The target is a probable dihydroneopterin aldolase from Chlamydia muridarum. Its site consists mostly of helices, with adjoining loops, and presents both hydrophobic and charged side chains.

Target sequence: MYRLDVTNFRVWVSIGVSEQERYHKQPILVSVSLVFREEPKVCSTDEISDGICYAALVSLIEQTAANHPCALLERLAKVLLEKLEESLAQFVCKIDLRVSKERPPIPNLLSPVSFSISKEVP

Starting antibody Fv: VH: EVQLVQSGAEVKKPGASVKVSCKASGYDFSRTHVHWVRQAPGQGLEWIGGIILVLGKLFYRRKFQGRVTMTADTSTSTVYMELSSLRSEDTAVYYCARNAPFILAFIYWGQGTLVTVSS VL: DVQVTQSPSSLSASVGDRVTITCRSSESRLESDSYIDLSWYLHKPGKAPQLLIYEINVRASGVPDRFSGSGSGTDFTLTISSLQPEDFATYYCQQYSKYRHTFGQGTKVEIK

Folding the sequences together gives this model.
């Protein structure tokens, strides 16, 4: 099994149910696990063009999140998953995605609120 | 370097079919998304459809459904677009185009193939 | 099918001018059940189209800084901050959703 993990990448997004919460961008943590269909060619060639560039992956996540304002974490996760799947289907057979609101505006809630999706890519 | 090389110009009569080829190099052909776009004289760009080999799926613009067939030959790294029941309004330059990882827009384009339909 | 409408259909401009082209989609990215992308292309006669902008505002590799994209929902804009001689061409927006693509009808930018 060949897997690439990017864990807790911070993106700044307008998200929330109220207009006030969406007015200022807030930090959302995104974690992605990509399971490859086969050994990535880069493992043998050491050529950057033969693999999934993780800098490009985090850039895609950041740009997609910034350009798709959402009210809910679940919607953001779905949008990111669809972009990842539709962009990477030729390379990966499974995508695991987690999005976390690091500072939810709920009194006395001390831990992040997270939503996770796992999808097999046929 | 990714390159898409298309077959040469064609002249056809109304009612005939045309099959345009698009040979790819520079990456794993079996995992490609290949699309076809045309431009008739004096008109804009028009997406015809695409073949997404990794999903085993074909997607056609509704107006072409029933007249277009897209196929692939992995042994030659070539994708084909066949358009049947040709009409004079099908006269156009036909392009193959392709996305790249992380980019769903068409970053790589073939040189274009002129198809002329005349009596 | 999603419809995508560009305006203007043509414009005349001089080198150095700021040019703005707009694109309107019949389907809102904010309200869609699916991921939606919008991109911009440059097309000159006798050449293949060239990708300029994808993901609303990301420049493709090698595209000069004078090209920028913006917008949300249904309304999107391509801006050329200072028009250069090589920028006289026809420009197309393209919307993507669920493996399907739709081009706008194009905007021809001509020398004044």
């Amino acid at each position: 099994m060949y897997r690439l993990d990017v864990t807790n990448f911070r993106v700044w997004v307008s998200i929330g149910v109220s207009e006030q919460e969406r007015y200022h961008k807030q930090p959302i943590l995104v974690s992605v696990s990509l399971v490859f269909r086969e050994e990535p060619k880069v493992c043998s060639t050491d050529e950057i063009s033969d693999g999934i560039c993780y800098a490009a992956l985090v850039s895609l996540i950041e740009q997609t999140a910034a350009n798709h304002p959402c009210a809910l974490l679940e919607r953001l996760a779905k949008v990111l998953l669809e972009k990842l799947e539709e962009s990477l289907a030729q390379f990966v057979c499974k995508i695991d995605l987690r999005v976390s609101k690091e500072r939810p505006p709920i009194p006395n809630l001390l831990s992040p609120v997270s939503f996770s999706i796992s999808k097999e890519v046929p | 370097e990714v390159q898409l090389v298309q077959s040469g110009a064609e002249v056809k009569k109304p009612g005939a079919s045309v099959k345009v080829s698009c040979k790819a190099s520079g990456y794993d052909f079996s995992r490609t998304h290949v699309h076809w776009v045309r431009q008739a004289p004096g008109q804009g760009l028009e997406w015809i459809g695409g073949i997404i080999l990794v999903l085993g799926k074909l997607f056609y613009r509704r107006k072409f459904q029933g007249r277009v067939t897209m196929t692939a030959d992995t042994s030659t790294s070539t994708v084909y677009m066949e358009l049947s029941s040709l009409r004079s309004e099908d006269t156009a330059v036909y392009y193959c185009a392709r996305n790249a990882p992380f980019i769903l827009a068409f970053i790589y384009w073939g040189q274009g193939t002129l198809v002329t339909v005349s009596s | 099918d999603v419809q995508v409408t560009q305006s203007p259909s043509s414009l005349s401009a001089s080198v150095g001018d700021r040019v703005t082209i707009t694109c309107r989609s019949s389907e809102s990215r904010l309200e869609s059940d699916s991921y939606i992308d919008l991109s911009w292309y440059l097309h000159k006669p006798g050449k293949a189209p060239q990708l300029l902008i994808y993901e609303i505002n990301v420049r493709a590799s090698g595209v000069p800084d004078r090209f920028s994209g913006s917008g949300s929902g249904t309304d999107f804009t391509l801006t050329i901050s200072s028009l250069q001689p090589e920028d006289f061409a026809t420009y197309y927006c393209q919307q993507y959703s669920k493996y399907r693509h739709t081009f706008g009808q194009g905007t021809k930018v001509e020398i004044k």

Binder residues are labelled heavy or light and numbered sequentially along each chain, not by an antibody convention. All structures and effects on binding described here come from computation rather than experiment.

The starting Fv is the first parent sequence. Changing light Glu55 to Tyr, in CDR-L2, yields a candidate predicted to grip the target less firmly. The glutamate forms a salt bridge with target Lys83, whereas the tyrosine lies against target Ser59 and Leu60, and the pose shifts. The bulky ring may not fit the original arrangement.

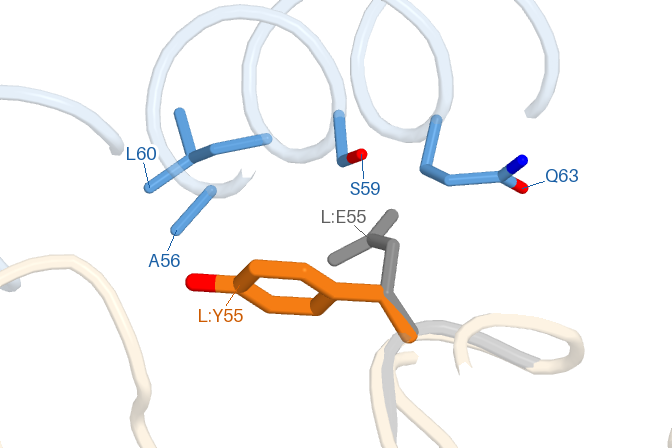
Light Glu55 to Tyr near target Ser59, Leu60 and Gln63, with the old side chain gray, the new one orange and target residues blue. Here and below, any dashes link polar atoms that lie close in one sampled model; the discussion ignores those that don't recur across predictions.

If the binder instead takes on light Glu55 to Ser, its engagement will likely be preserved. Serine also gives up the salt bridge and only grazes target Ser59 and Gln63. The charge pair therefore seems dispensable, which points to bulk as the trouble with tyrosine.

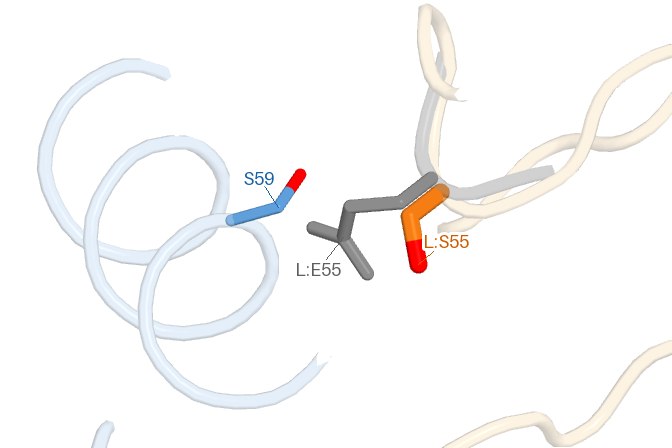
Light Glu55 to Ser beside target Ser59.

The light Tyr35 to Glu candidate, altered in CDR-L1, is dropped for weaker predicted binding. Tyrosine rests against target Thr64, His68 and Lys83. Glutamate forms a salt bridge with that lysine but loses the histidine, and the pose shifts. A charge pair apparently cannot replace the ring's broad surface.

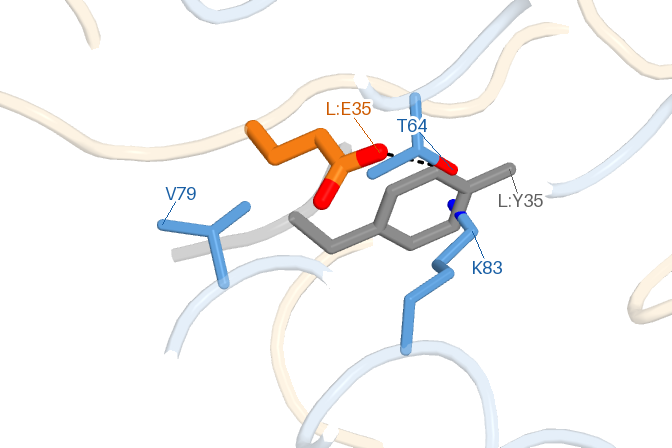
Light Tyr35 to Glu among target Thr64, Val79 and Lys83.

Against the parent sequence, heavy Thr32 to His with heavy Phe102 to Met is predicted to leave binding about unchanged. In CDR-H3, methionine meets the same hydrophobic patch as phenylalanine: target Ile52, Ala56, Leu57, Leu60 and Leu88. In CDR-H1, where threonine has no steady contact, histidine merely brushes target Gln90 and Phe91.

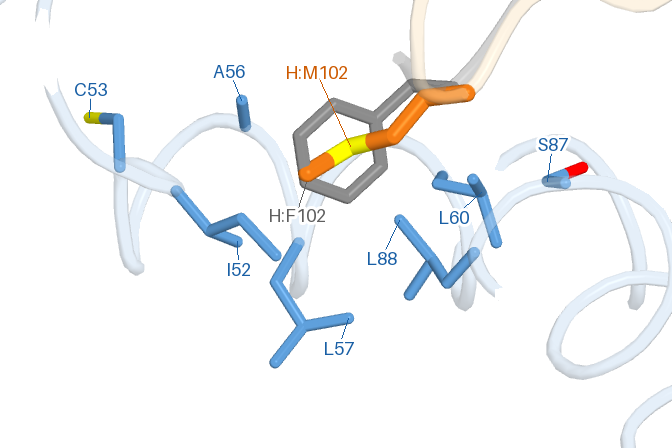
Heavy Phe102 to Met at target Ile52, Ala56, Leu57, Leu60 and Leu88.

With light Asp33 to Trp introduced in CDR-L1, computed affinity holds steady. The aspartate's backbone hydrogen bonds to target Arg75 and Lys78 give way to packing against both residues and target Glu74, seemingly an even exchange.

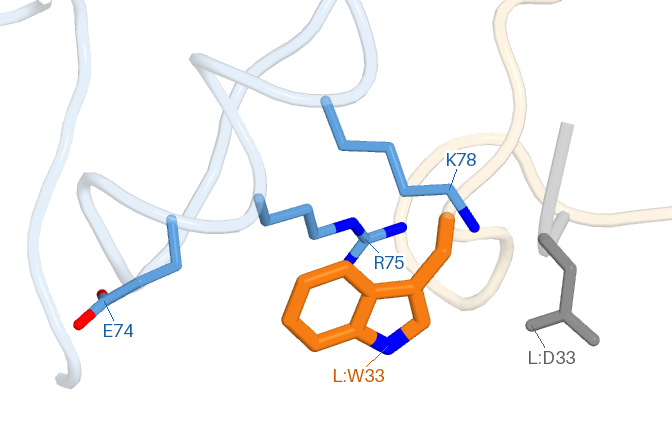
Light Asp33 to Trp beside target Glu74, Arg75 and Lys78.

Light Tyr35 to Gln yields a candidate expected to hold the target less firmly than the parent sequence. Its pose cannot be modelled with confidence, so contacts offer no explanation, although this substitution again removes the aromatic ring.

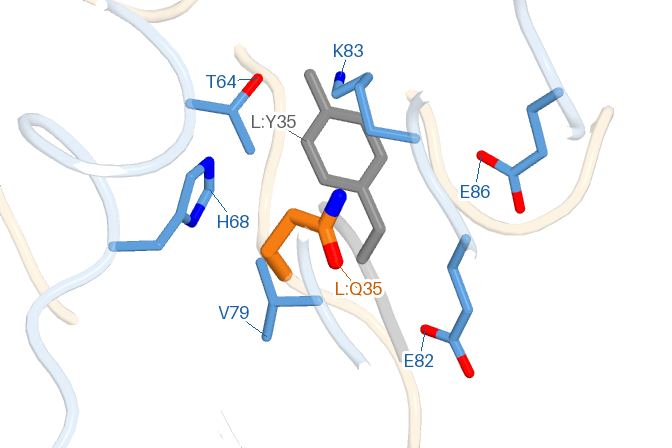
Light Tyr35 to Gln with target Thr64, His68, Glu82 and Lys83.

If the binder takes on heavy Phe102 to Trp, its engagement is predicted to suffer. Tryptophan reaches most of the hydrophobic patch and adds a backbone hydrogen bond to target Lys83, but no longer packs against target Ala56. The larger ring may match the patch less well.

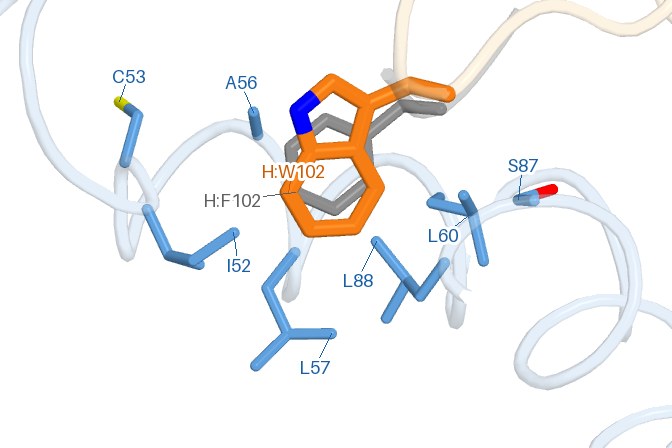
Heavy Phe102 to Trp at target Ile52, Ala56, Leu57, Leu60 and Leu88.

The light Lys98 to Arg candidate, altered in CDR-L3, is predicted to bind far better and becomes the parent sequence. Lysine forms a salt bridge with target Glu86, whereas arginine hydrogen bonds to it through its own backbone. Light Tyr35 trades several contacts for a hydrogen bond to the same glutamate, and light Ser34 gains one to target Glu82. Since charge is conserved, the benefit plausibly comes from this rearranged network.

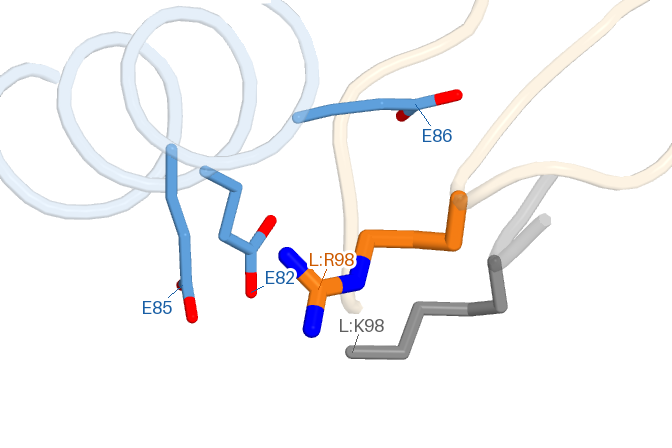
Light Lys98 to Arg near target Glu82, Glu85 and Glu86.

Against this new parent sequence, heavy Phe102 to Leu with light Arg29 to Ile is predicted to make a poorer binder. Leucine loses target Ile52, although its backbone gains hydrogen bonds. In CDR-L1, isoleucine gives up the arginine's hydrogen bond to the backbone of target Asn67 and most of its contact with target His68. Either substitution could be responsible.

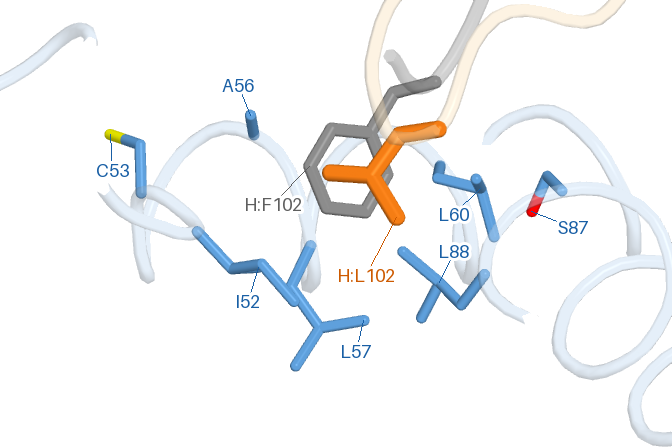
Heavy Phe102 to Leu with target Ile52, Ala56, Leu57, Leu60 and Leu88.

With heavy Ser30 to Thr and light Leu30 to Ile introduced, predicted affinity rises, and both are carried forward. Local contacts explain little: heavy position 30 only skims target Gln90 before and after, and light position 30 loses a faint contact with target Pro69. Elsewhere, heavy Asp28 gains a salt bridge with target Lys41 and heavy Leu55 settles against target Arg37, so the pair may act indirectly.

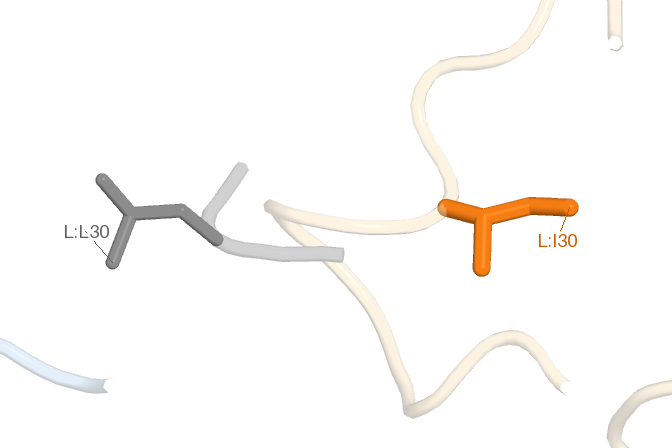
Light Leu30 to Ile, with no target residue close enough to be drawn.

Heavy Pro101 to Val, in CDR-H3, yields a candidate modelled to grip more firmly, and it becomes the parent sequence. Both residues lie against target Phe91, while heavy His33 exchanges a hydrogen bond to target Gln90 for packing against target Glu86. Valine may retain the hydrophobic contact while relieving proline's constraint on the backbone.

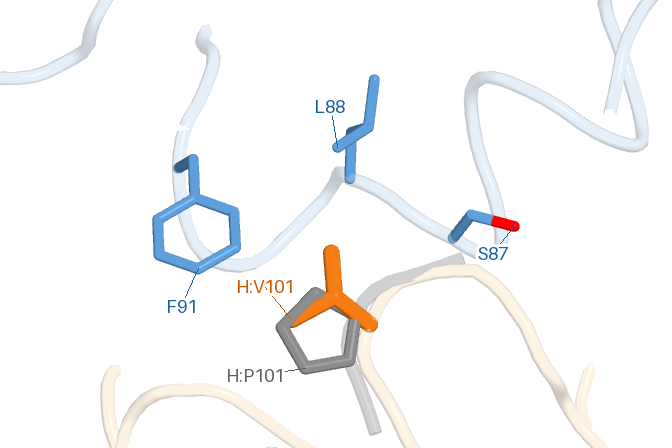
Heavy Pro101 to Val beside target Ser87, Leu88 and Phe91.

If the binder takes on light Ser34 to Gly, in CDR-L1, its engagement is expected to be greatly impaired. Serine hydrogen bonds to target Glu82, whereas glycine makes only glancing contacts. Loss of the hydroxyl, perhaps with added loop flexibility, is a likely cause.

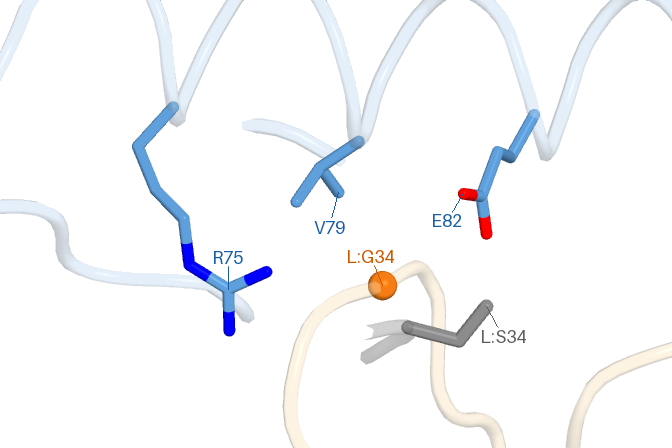
Light Ser34 to Gly near target Arg75, Val79 and Glu82.

The heavy Lys57 to Phe candidate, altered in CDR-H2, is dropped because its predicted binding is far worse. Lysine donates a hydrogen bond to the backbone of target Pro122. The phenyl ring cannot do so and finds no steady contact. Heavy His33 also loses target Glu86, suggesting that the disturbance spreads.

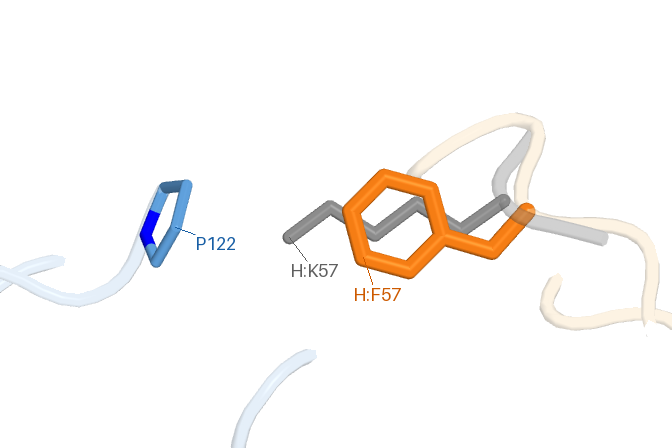
Heavy Lys57 to Phe beside target Pro122.

Against the parent sequence, heavy Leu55 to Arg with light Ser34 to Thr is predicted to leave binding much the same. Threonine keeps a hydroxyl and the hydrogen bond to target Glu82. In CDR-H2, arginine retains target Ala89 and bonds to the backbone of target Pro122, but puts a positive charge near target Arg37, where leucine simply packs. These effects may cancel.

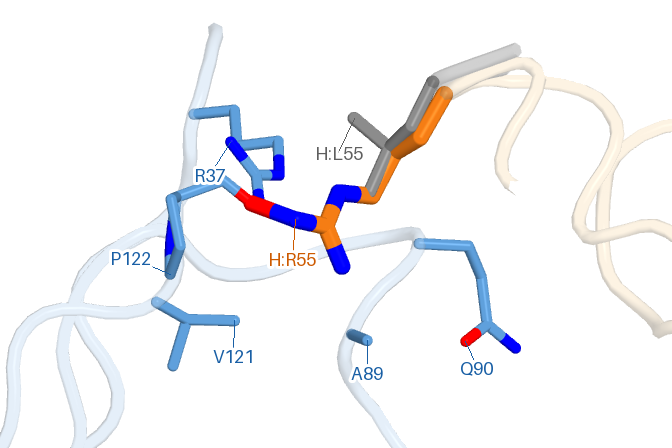
Heavy Leu55 to Arg among target Arg37, Ala89 and Pro122.

With light Ser97 to Tyr and light Tyr99 to Arg introduced in CDR-L3, computed affinity falls sharply. Light position 97 loses its slight contact with target Glu86. At light position 99, a salt bridge replaces the backbone hydrogen bond to that glutamate, from which heavy His33 also disengages. Complementary charge seems insufficient to offset the disrupted network, though neither substitution is tested alone.

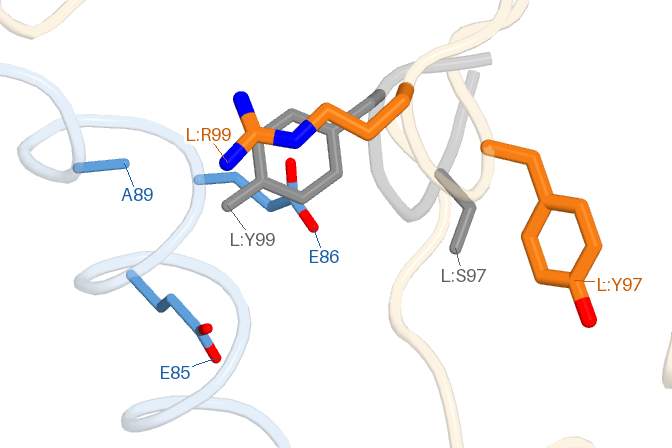
Light Ser97 to Tyr and Tyr99 to Arg near target Glu85, Glu86 and Ala89.

Heavy Phe102 to Leu with light Val58 to Thr yields a candidate predicted to grip about as firmly as the parent sequence. Leucine again misses target Ile52 but covers the rest of the patch, and threonine in CDR-L2 loosens the valine's contact with target Gln63. Leucine thus appears tolerable, casting suspicion on light Arg29 to Ile in the earlier pairing, although the backgrounds differ.

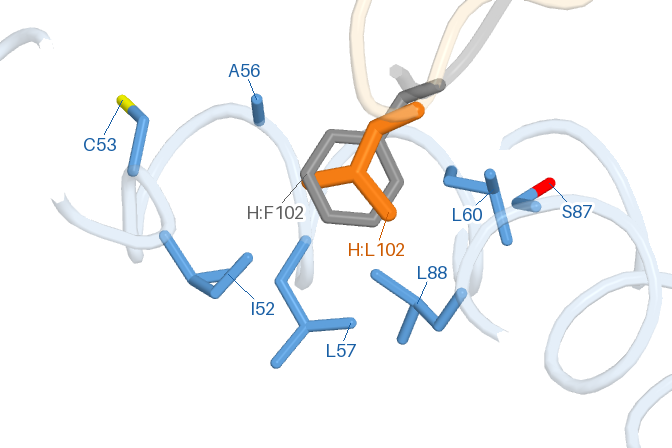
Heavy Phe102 to Leu amid target Ile52, Ala56, Leu57, Leu60 and Leu88.

If the binder takes on light Tyr35 to Asn, its engagement is expected to weaken. In this parent sequence, tyrosine spans target His68, Glu82 and Lys83 and hydrogen bonds to target Glu86. Asparagine contacts only target His68 and Val79. Like glutamate and glutamine, it probably lacks the breadth this position needs.

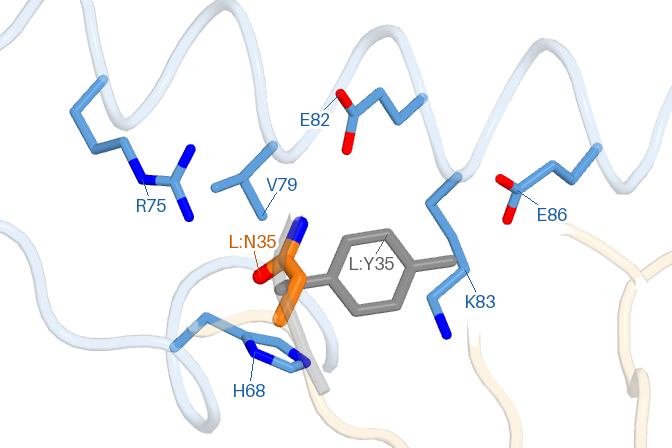
Light Tyr35 to Asn among target His68, Val79, Glu82, Lys83 and Glu86.

The best design overall carries light Lys98 to Arg, heavy Ser30 to Thr, light Leu30 to Ile and heavy Pro101 to Val. It is predicted to bind far better than the starting Fv, and its interface is modelled with confidence.

Final sequence: VH: EVQLVQSGAEVKKPGASVKVSCKASGYDFTRTHVHWVRQAPGQGLEWIGGIILVLGKLFYRRKFQGRVTMTADTSTSTVYMELSSLRSEDTAVYYCARNAVFILAFIYWGQGTLVTVSS VL: DVQVTQSPSSLSASVGDRVTITCRSSESRIESDSYIDLSWYLHKPGKAPQLLIYEINVRASGVPDRFSGSGSGTDFTLTISSLQPEDFATYYCQQYSRYRHTFGQGTKVEIK

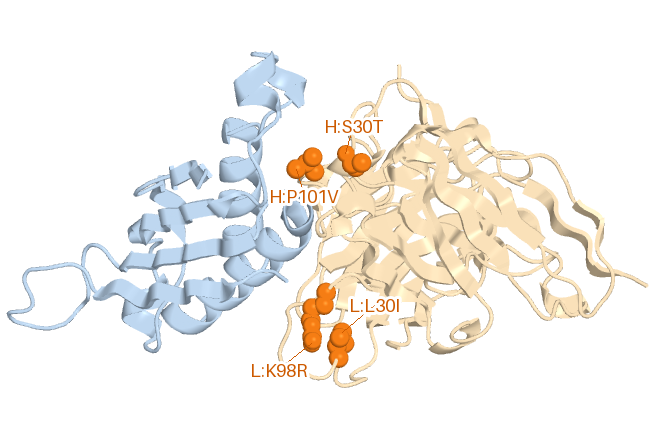
The final complex, with the target pale blue, the binder pale orange and side chains that differ from the start as orange spheres.

The predictions favor a binder that covers the target's hydrophobic surface with CDR-H3. Valine is preferred to proline at heavy position 101, against target Phe91. Phenylalanine suits heavy position 102, where methionine and leucine also appear tolerable in paired substitutions.

On the polar surface, the predictions favor well-placed hydrogen bonds: a small hydroxyl side chain at light position 34 for target Glu82, heavy Lys57 for the backbone of target Pro122, and light Tyr35, Arg98 and Tyr99 together with heavy His33 around target Glu86. They argue against tryptophan at heavy position 102, an aromatic ring at light position 55 or heavy position 57, glycine at light position 34 and smaller polar replacements for light Tyr35. They also caution against adding a salt bridge at the cost of existing packing and hydrogen bonds.